Editing a minibinder against the PTS transporter subunit EIIB of Glaesserella parasuis

Target sequence: MAPKIITALGGAENIEYLDFCLTRLRVQLKSKDKIDRKGLKAFGAAEVVQIVENNVHVIFGTKSESYANAINAILKKYLECLN

Starting binder: MSLKDIKKEVKKGVKELEKKKDEFPTIYKAAKEALDVVDAVENGEDEEEVKKMRVEVMKKLAKGDGREAQMEFADLLMNLKMKLADVAKILKSQ

Co-folded model of the target and the binder:
């Protein structure tokens, strides 16, 4: 699931920061225009909420922590590969 | 994970993308270039040249053929990128 969510957020290079709370992913993007909102909803997001500019929350509910942990593990490995 | 295991996984990705090479030529070529990176490491090629190859292939896998290709092959493309990261770790452990 994490690779599909990353892709729907515009790819790893589009994600500046991602964490979670009990109900959602909280994502800072380089460009919100690269989001596949229909894809995120197909993957189980109840809603995609734009907060300010390129800050977006994705409402996954109780899966938010597990998704955030898996996504951040991938993002870390991706950035390490580029060095 | 061994270099042989990495090569097998990359070859699997190339075969899957070959089915769509006319539709998504950039990610197909990038997957073949990922195999070239593995071969370059096996042949003891210069570490800085291998890094340049790896970074360029990484970029093509991340963006190639636009949103449709990236979504259709999201899991496959992520696996290929992670195999390139595994290659980088092997080089640093040598």
């Amino acid at each position: 699931m994490a690779p599909k969510i990353i892709t729907a957020l515009g790819g790893a290079e589009n994600i500046e920061y991602l964490d979670f709370c009990l109900t959602r992913l909280r994502v800072q993007l380089k460009s919100k225009d690269k989001i596949d909102r229909k894809g995120l909803k197909a993957f189980g997001a109840a809603e995609v909420v734009q907060i300010v500019e390129n800050n977006v929350h994705v409402i996954f509910g109780t899966k938010s922590e597990s998704y955030a942990n898996a996504i951040n593990a991938i993002l870390k490995k991706y950035l390490e590969c580029l060095n | 994970m061994s270099l042989k295991d990495i090569k097998k996984e990359v070859k699997k990705g190339v075969k899957e993308l070959e089915k769509k090479k006319d539709e998504f030529p950039t990610i197909y070529k990038a997957a073949k270039e990922a195999l070239d990176v593995v071969d370059a490491v096996e042949n003891g090629e210069d570490e800085e040249e291998v890094k340049k190859m790896r970074v360029e292939v990484m970029k093509k896998l991340a963006k190639g053929d636009g949103r449709e290709a990236q979504m259709e092959f999201a899991d496959l493309l992520m696996n290929l990128k992670m195999k390139l990261a595994d290659v980088a770790k092997i080089l640093k452990s040598q």

All structures and binding effects here are computed, and only experiments could confirm them.

What does Q70N/M71L/M78I do to the starting design? In the binder's fourth helix, Q70 grazes target T7, M71 rests against target T7, A8, D36 and F43, and M78 meets target P3, I6 and I74.

Prediction: The variant ranks lower and has no reliable pose. Branched side chains may fit less well than flexible methionines, though no single edit can be blamed.

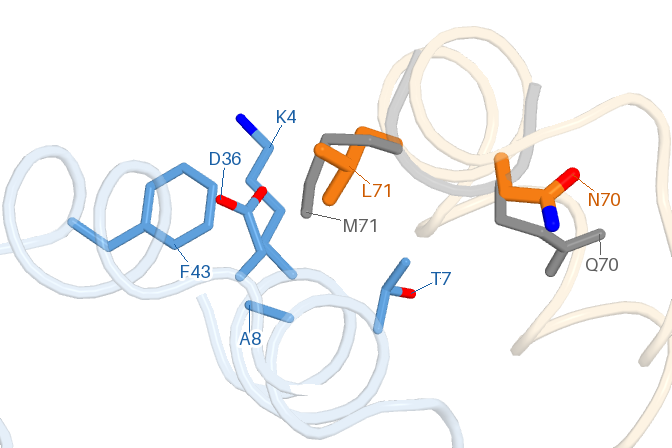
M71->L and Q70->N beside target T7, A8, D36 and F43, with old side chains gray, new ones orange and target residues blue. The close-ups each come from a single predicted structure, whose polar contacts are dashed; a bond that most other predictions lack is treated as absent in the text.

How about R54L/A62V/M82G? In the third helix, R54 hydrogen-bonds to the backbone of target C81, and A62 brushes target E13 and Y78. In the fourth, M82 lies against target I74, K77 and Y78.

Prediction: Predicted binding is reduced, and the binder's placement is uncertain. Leucine cannot make arginine's hydrogen bond, and glycine offers no side chain to bury, so either could contribute.

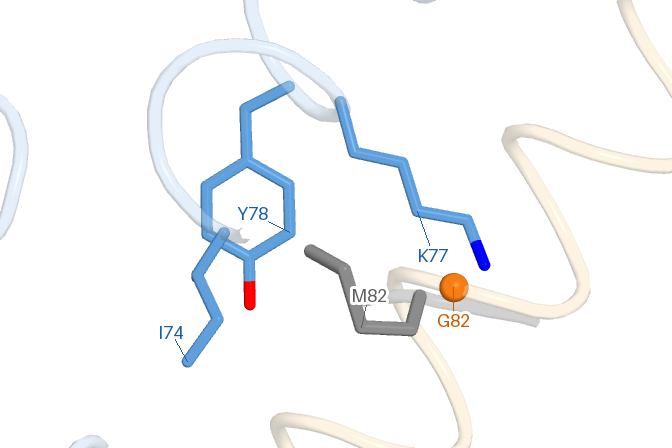
M82->G beside target I74, K77 and Y78.

What happens with M71W/M78F, which puts aromatic rings in place of the methionines facing target F43 and I6, respectively?

Prediction: The pair underperforms in silico, without a dependable pose. Bulky tryptophan may crowd the surface around target T7 and A8, but this variant cannot separate the two edits.

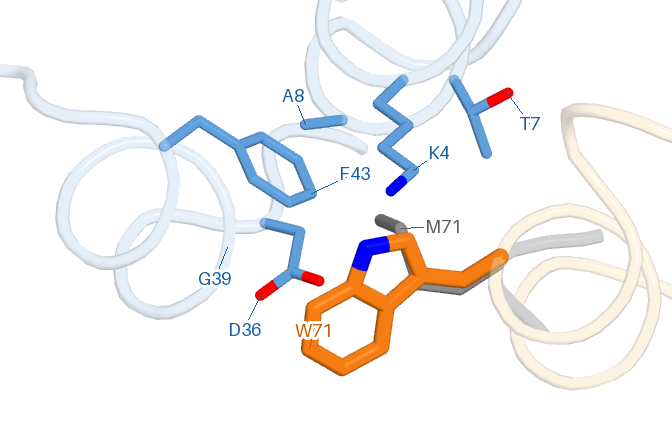
M71->W beside target T7, A8, D36 and F43.

What of R67Y/E72K/M82K? Binder R67 skims the target stretch from D33 to D36, E72 has no lasting contact, and M82 sits against target I74, K77 and Y78.

Prediction: These edits are expected to reduce affinity, and no clear pose emerges. One possible cause is the positive charge placed in a largely nonpolar site next to target K77.

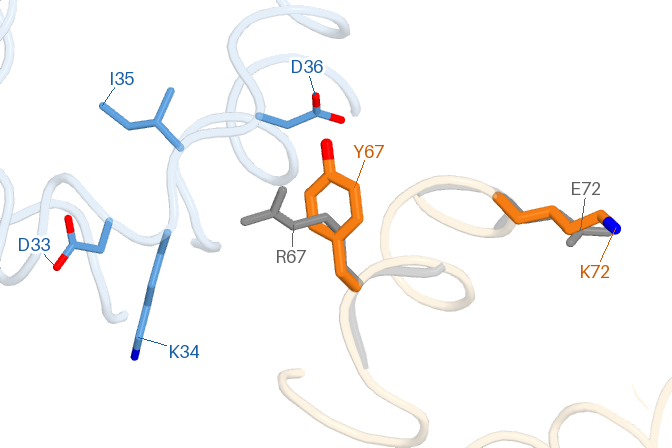
R67->Y and E72->K overlaid on the earlier pose, with target D33 to D36.

What does M82->I do alone, exchanging one hydrophobic side chain for another against target I74, K77 and Y78?

Prediction: It is predicted to weaken binding, leaving the pose unresolved. Hydrophobicity alone seems insufficient here. Isoleucine is shorter and branches near the backbone, so it probably cannot reach where methionine does.

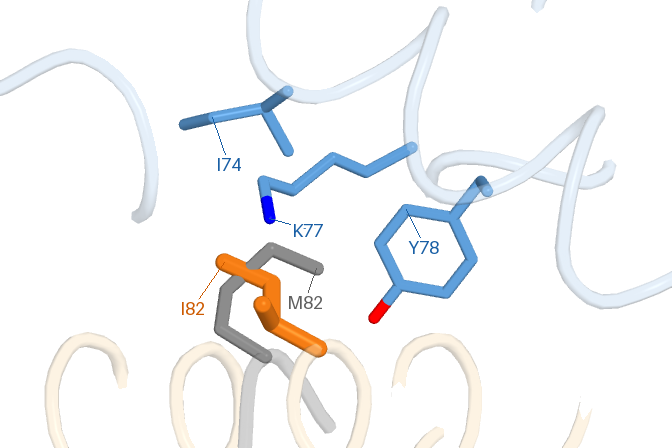
M82->I beside target I74, K77 and Y78.

How does R67H/M71S/A74G fare? Binder R67 lightly touches the target near D36, M71 covers target T7, A8, D36 and F43, and A74 meets target K4.

Prediction: It ranks lower, with no trustworthy pose. Serine and glycine remove nonpolar surface, and glycine tends to loosen a helix, either of which might explain the loss.

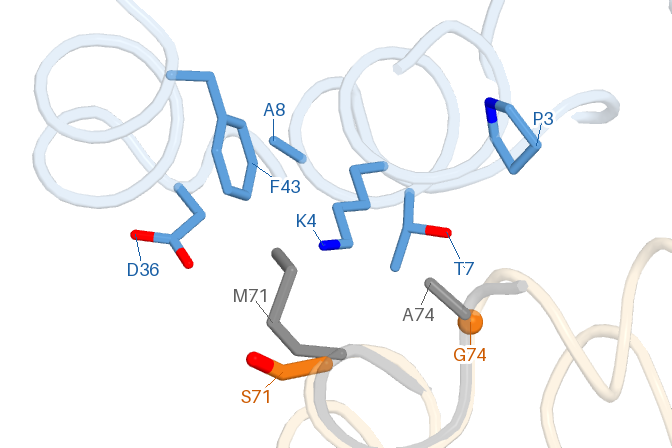
M71->S and A74->G overlaid on the earlier pose, with target K4, T7, A8 and F43.

And V55I/M82D/L84K? Binder V55 and L84 only graze target L82 and C81, respectively, while M82 leans on target I74, K77 and Y78.

Prediction: Predicted binding is reduced, and the model cannot place the binder reliably. Aspartate could in principle pair with target K77, but it is short and costly to bury, making it the likeliest suspect.

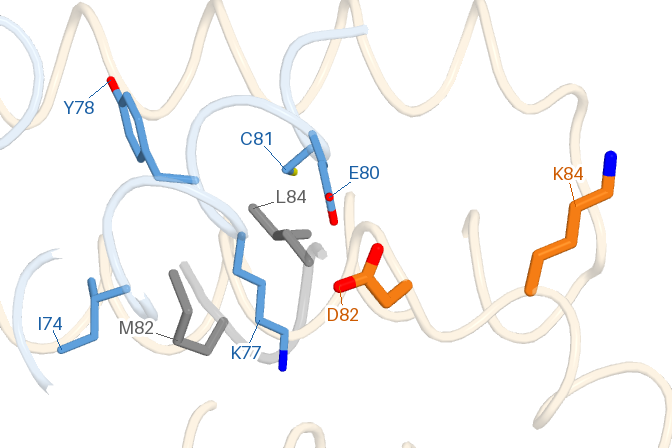
M82->D and L84->K overlaid on the earlier pose, with target I74, K77, Y78 and C81.

What follows from R67->Y by itself, where the arginine makes only glancing contact with target D33 to D36?

Prediction: The edit is predicted to strengthen binding greatly, and this variant becomes the current lead. Y67 packs against target T7 and D36 and hydrogen-bonds to D36. Binder M71 also gains contact with target K4, and A74 with target P3. A rigid ring with a polar tip probably anchors this end of the helix better than a mobile arginine. The earlier loss with R67Y/E72K/M82K therefore likely came from the lysines.

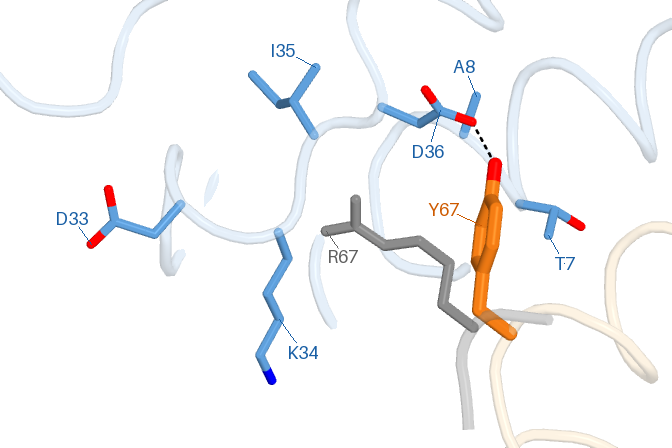
R67->Y beside target T7, A8 and D33 to D36.

With Y67 in place, what does M82->S do at the site formed by target I74, K77 and Y78?

Prediction: The variant ranks far below the current lead and loses its defined pose. Small, polar serine presumably leaves the site unfilled. Like the isoleucine result, this suggests a need for a long nonpolar side chain.

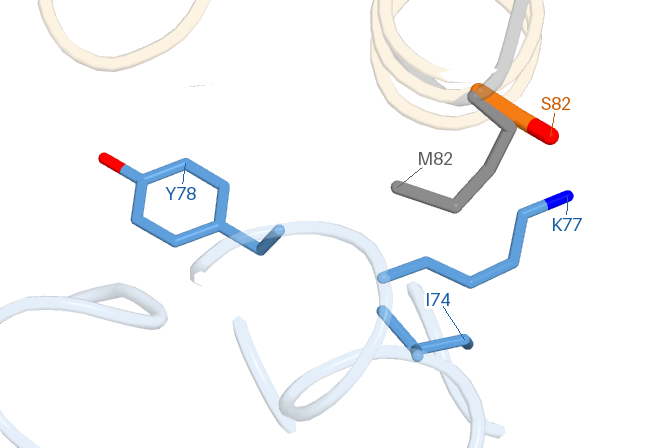
M82->S overlaid on the earlier pose, with target I74, K77 and Y78.

What about V87->A, at a fourth-helix position with no persistent target contact?

Prediction: Predicted binding is essentially unchanged, and the edit is not kept. A87 also stays clear of the target, which probably explains the tolerance. Binder K81 settles against target Y78, without evident benefit.

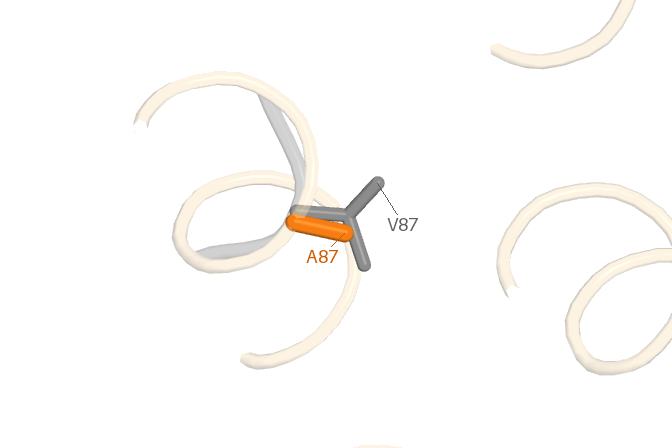
V87->A, with no target residue near enough to draw.

How does V55F/M78H compare? In the current lead, V55 rests on target L82, and M78 on target P3, I6 and I74.

Prediction: It underperforms badly in silico, with no reliable pose. Histidine brings polar nitrogens to a hydrophobic patch, and phenylalanine may be too large for valine's place; either could be responsible.

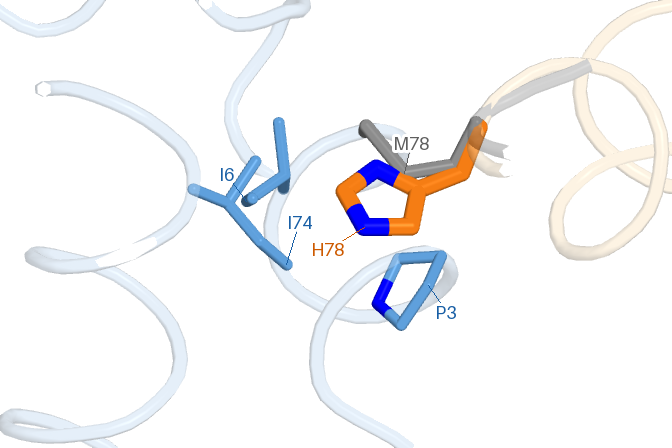
M78->H overlaid on the earlier pose, with target P3, I6 and I74.

What comes of K59H/A85K? Binder K59 has no regular partner on the target, while A85 sits against target K77 and C81.

Prediction: A large drop in affinity is expected, and the pose becomes uncertain. Lysine may be too long for alanine's space and be repelled by target K77, although its effect is not isolated.

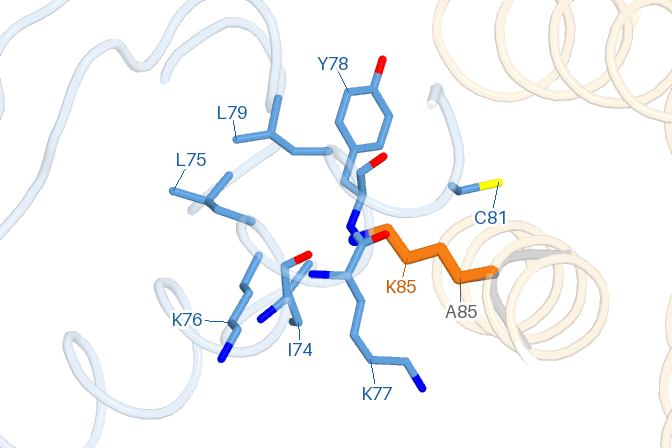
A85->K overlaid on the earlier pose, with target K77, Y78 and C81.

What does M78F/K81M change? Binder M78 contacts target P3, I6 and I74, and binder K81 just reaches target Y78.

Prediction: Predicted binding is improved, and both edits enter the current lead. F78 keeps the methionine's partners and adds target A12, while M81 packs against target Y78. Fuller coverage of nonpolar surface is the likely reason, though the credit cannot be divided. Phenylalanine evidently can fit here, which casts suspicion on tryptophan in the earlier M71W/M78F.

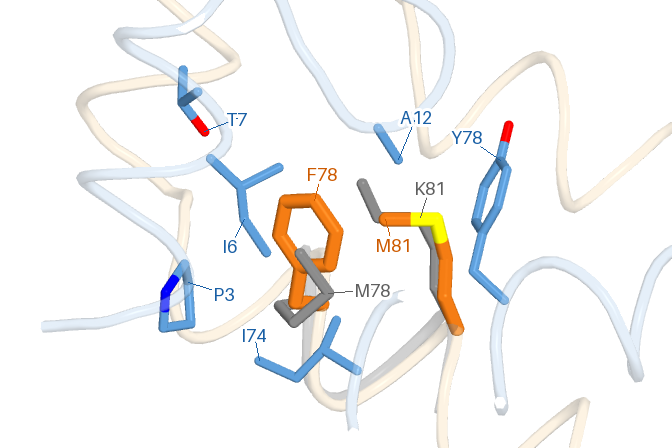
M78->F and K81->M beside target P3, I6, A12, I74 and Y78.

What is the effect of R54->A, given that the arginine lies against target C81 and hydrogen-bonds to its backbone?

Prediction: The variant ranks about level with the current lead, which stays. A54 has no steady contact, and binder K51 and A85 lose touch with target N83 and C81, respectively. These contacts near the target's C-terminus apparently contribute little, perhaps because water competes well for exposed groups.

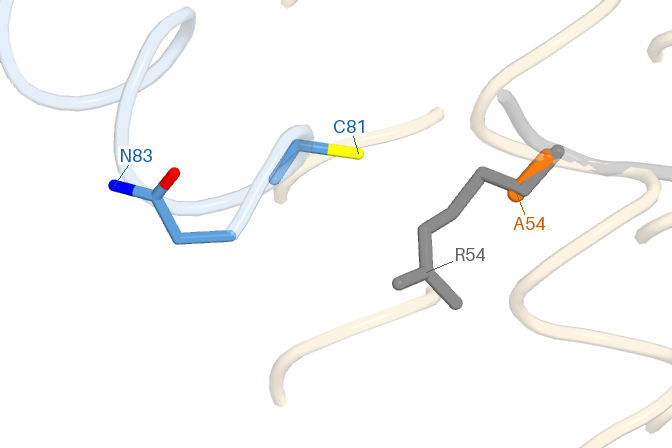
R54->A beside target C81 and N83.

And K92->L, near the binder's C-terminus, where the lysine brushes target E80 and N83?

Prediction: This edit is predicted to weaken binding, and L92 makes no lasting contact. Such faint contacts hardly explain the result, though lost attraction to the acidic target E80 may play a part.

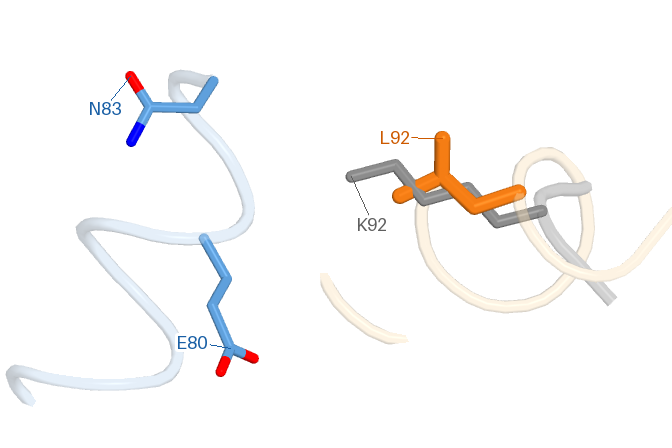
K92->L beside target E80 and N83.

How does K63R/F78Y/L84K perform? Binder K63 lies against target E13 and forms a salt bridge with it, F78 covers target P3, I6, A12 and I74, and L84 grazes target C81.

Prediction: It ranks much lower, with no dependable pose. Burying tyrosine's hydroxyl among nonpolar residues could be costly, but the other edits may share the blame.

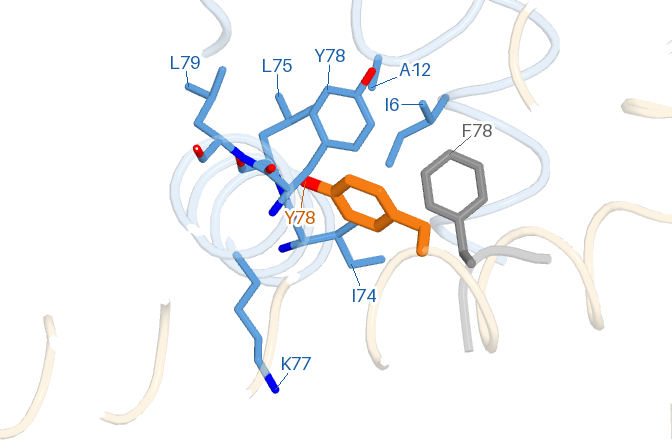
F78->Y overlaid on the earlier pose, with target I6, A12 and I74.

What about K63R/F78Q, which again changes the binder's partner for target E13 and the ring lying over target P3, I6, A12 and I74?

Prediction: Predicted binding is sharply reduced. R63 preserves the salt bridge, though not the packing. Q78 retains target P3 and I74 but loses I6 and A12, and binder M82 slips off target Y78. The polar glutamine seems the likelier cause, although K63->R is never tested alone.

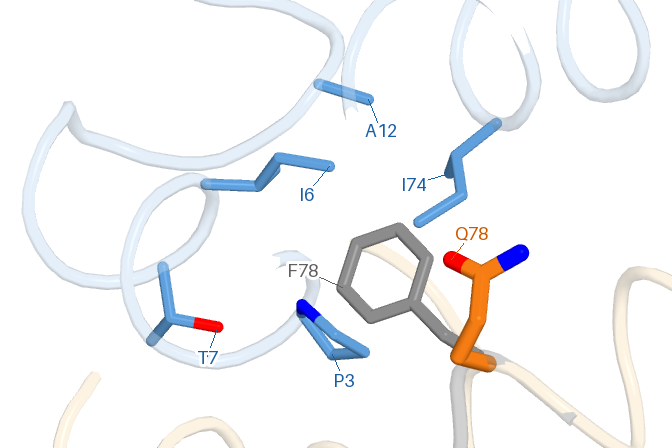
F78->Q beside target P3, I6, A12 and I74.

What does A30G/V50I/A88K do? These binder residues lie in the second, third and fourth helices, respectively, and none touches the target steadily.

Prediction: The variant is expected to enhance affinity and becomes the current lead. K88 hydrogen-bonds to the backbone of target E80 and N83, and binder R54 gains a bond to the N83 backbone, while A85 loses target C81. Lysine's positive charge plausibly suits the exposed carbonyls where the target's last helix ends. G30 and I50 remain off the interface, but indirect effects cannot be excluded.

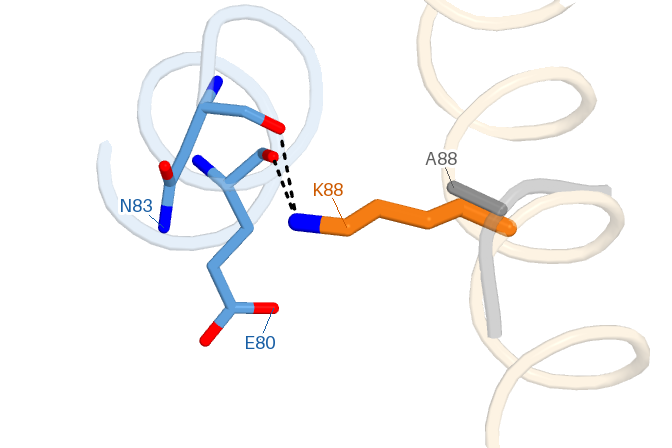
A88->K beside target E80 and N83.

How does R54M/A85Q fare? Binder R54 now bonds to the backbone of target C81 and N83, and A85 rests on target K77.

Prediction: It falls far short of the current lead in silico. M54 only brushes target C81. Q85 packs against target K77, E80 and C81 and hydrogen-bonds to the latter two, and binder K88 also gains C81. Yet binder D86 loses its salt bridge to target K77, F78 loses target A12, and K51 loses target N83. Since R54->A was tolerated in an earlier lead, the larger Q85 may be shifting the helix, though neither edit is isolated. New contacts can come at the expense of existing ones.

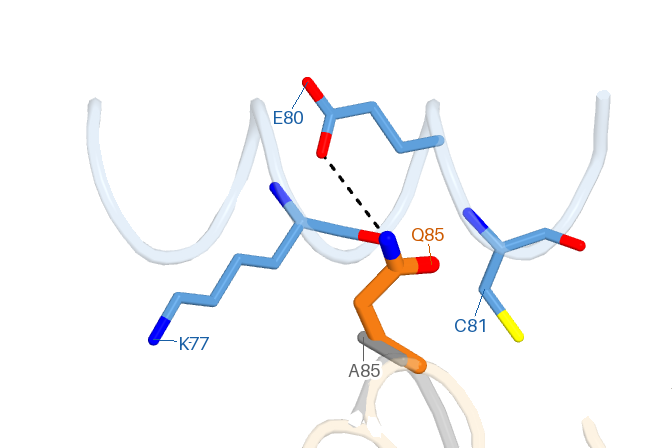
A85->Q beside target K77, E80 and C81.

The best design overall carries A30G/V50I/R67Y/M78F/K81M/A88K. It ranks far above the start, and its interface is predicted with confidence.

Final binder: MSLKDIKKEVKKGVKELEKKKDEFPTIYKGAKEALDVVDAVENGEDEEEIKKMRVEVMKKLAKGDGYEAQMEFADLLFNLMMKLADVKKILKSQ

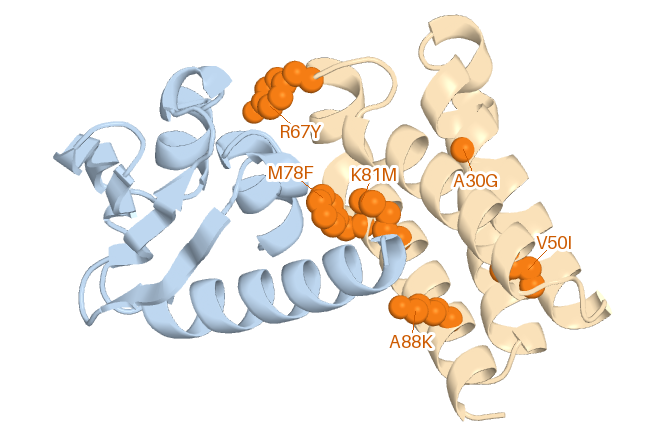
The final complex, with the target pale blue, the binder pale orange and side chains that differ from the start as orange spheres.

The predictions favor a binder whose fourth helix lays nonpolar side chains across the target's helices. Binder Y67, with its ring against target T7 and its hydrogen bond to target D36, gives the clearest single gain. M82, against target I74, K77 and Y78, appears to need methionine's length and flexibility. F78 suits the patch of target P3, I6, A12 and I74, paired with M81 on target Y78. Binder M71 covers target K4, T7, A8 and F43, and small alanines remain at 74 and 85. From the third helix, V55 and M58 add packing around target L82.

Around this core, the favored design keeps charged binder residues: K63 for target E13, D86 for target K77, and K88 and K92 near the target's C-terminus. Binder R54 seems less essential than its hydrogen bonds suggest.

The predictions argue against shortening or branching binder M82. More tentatively, since these edits came in groups, they also disfavor replacing M71, putting polar groups at 78 and enlarging A85.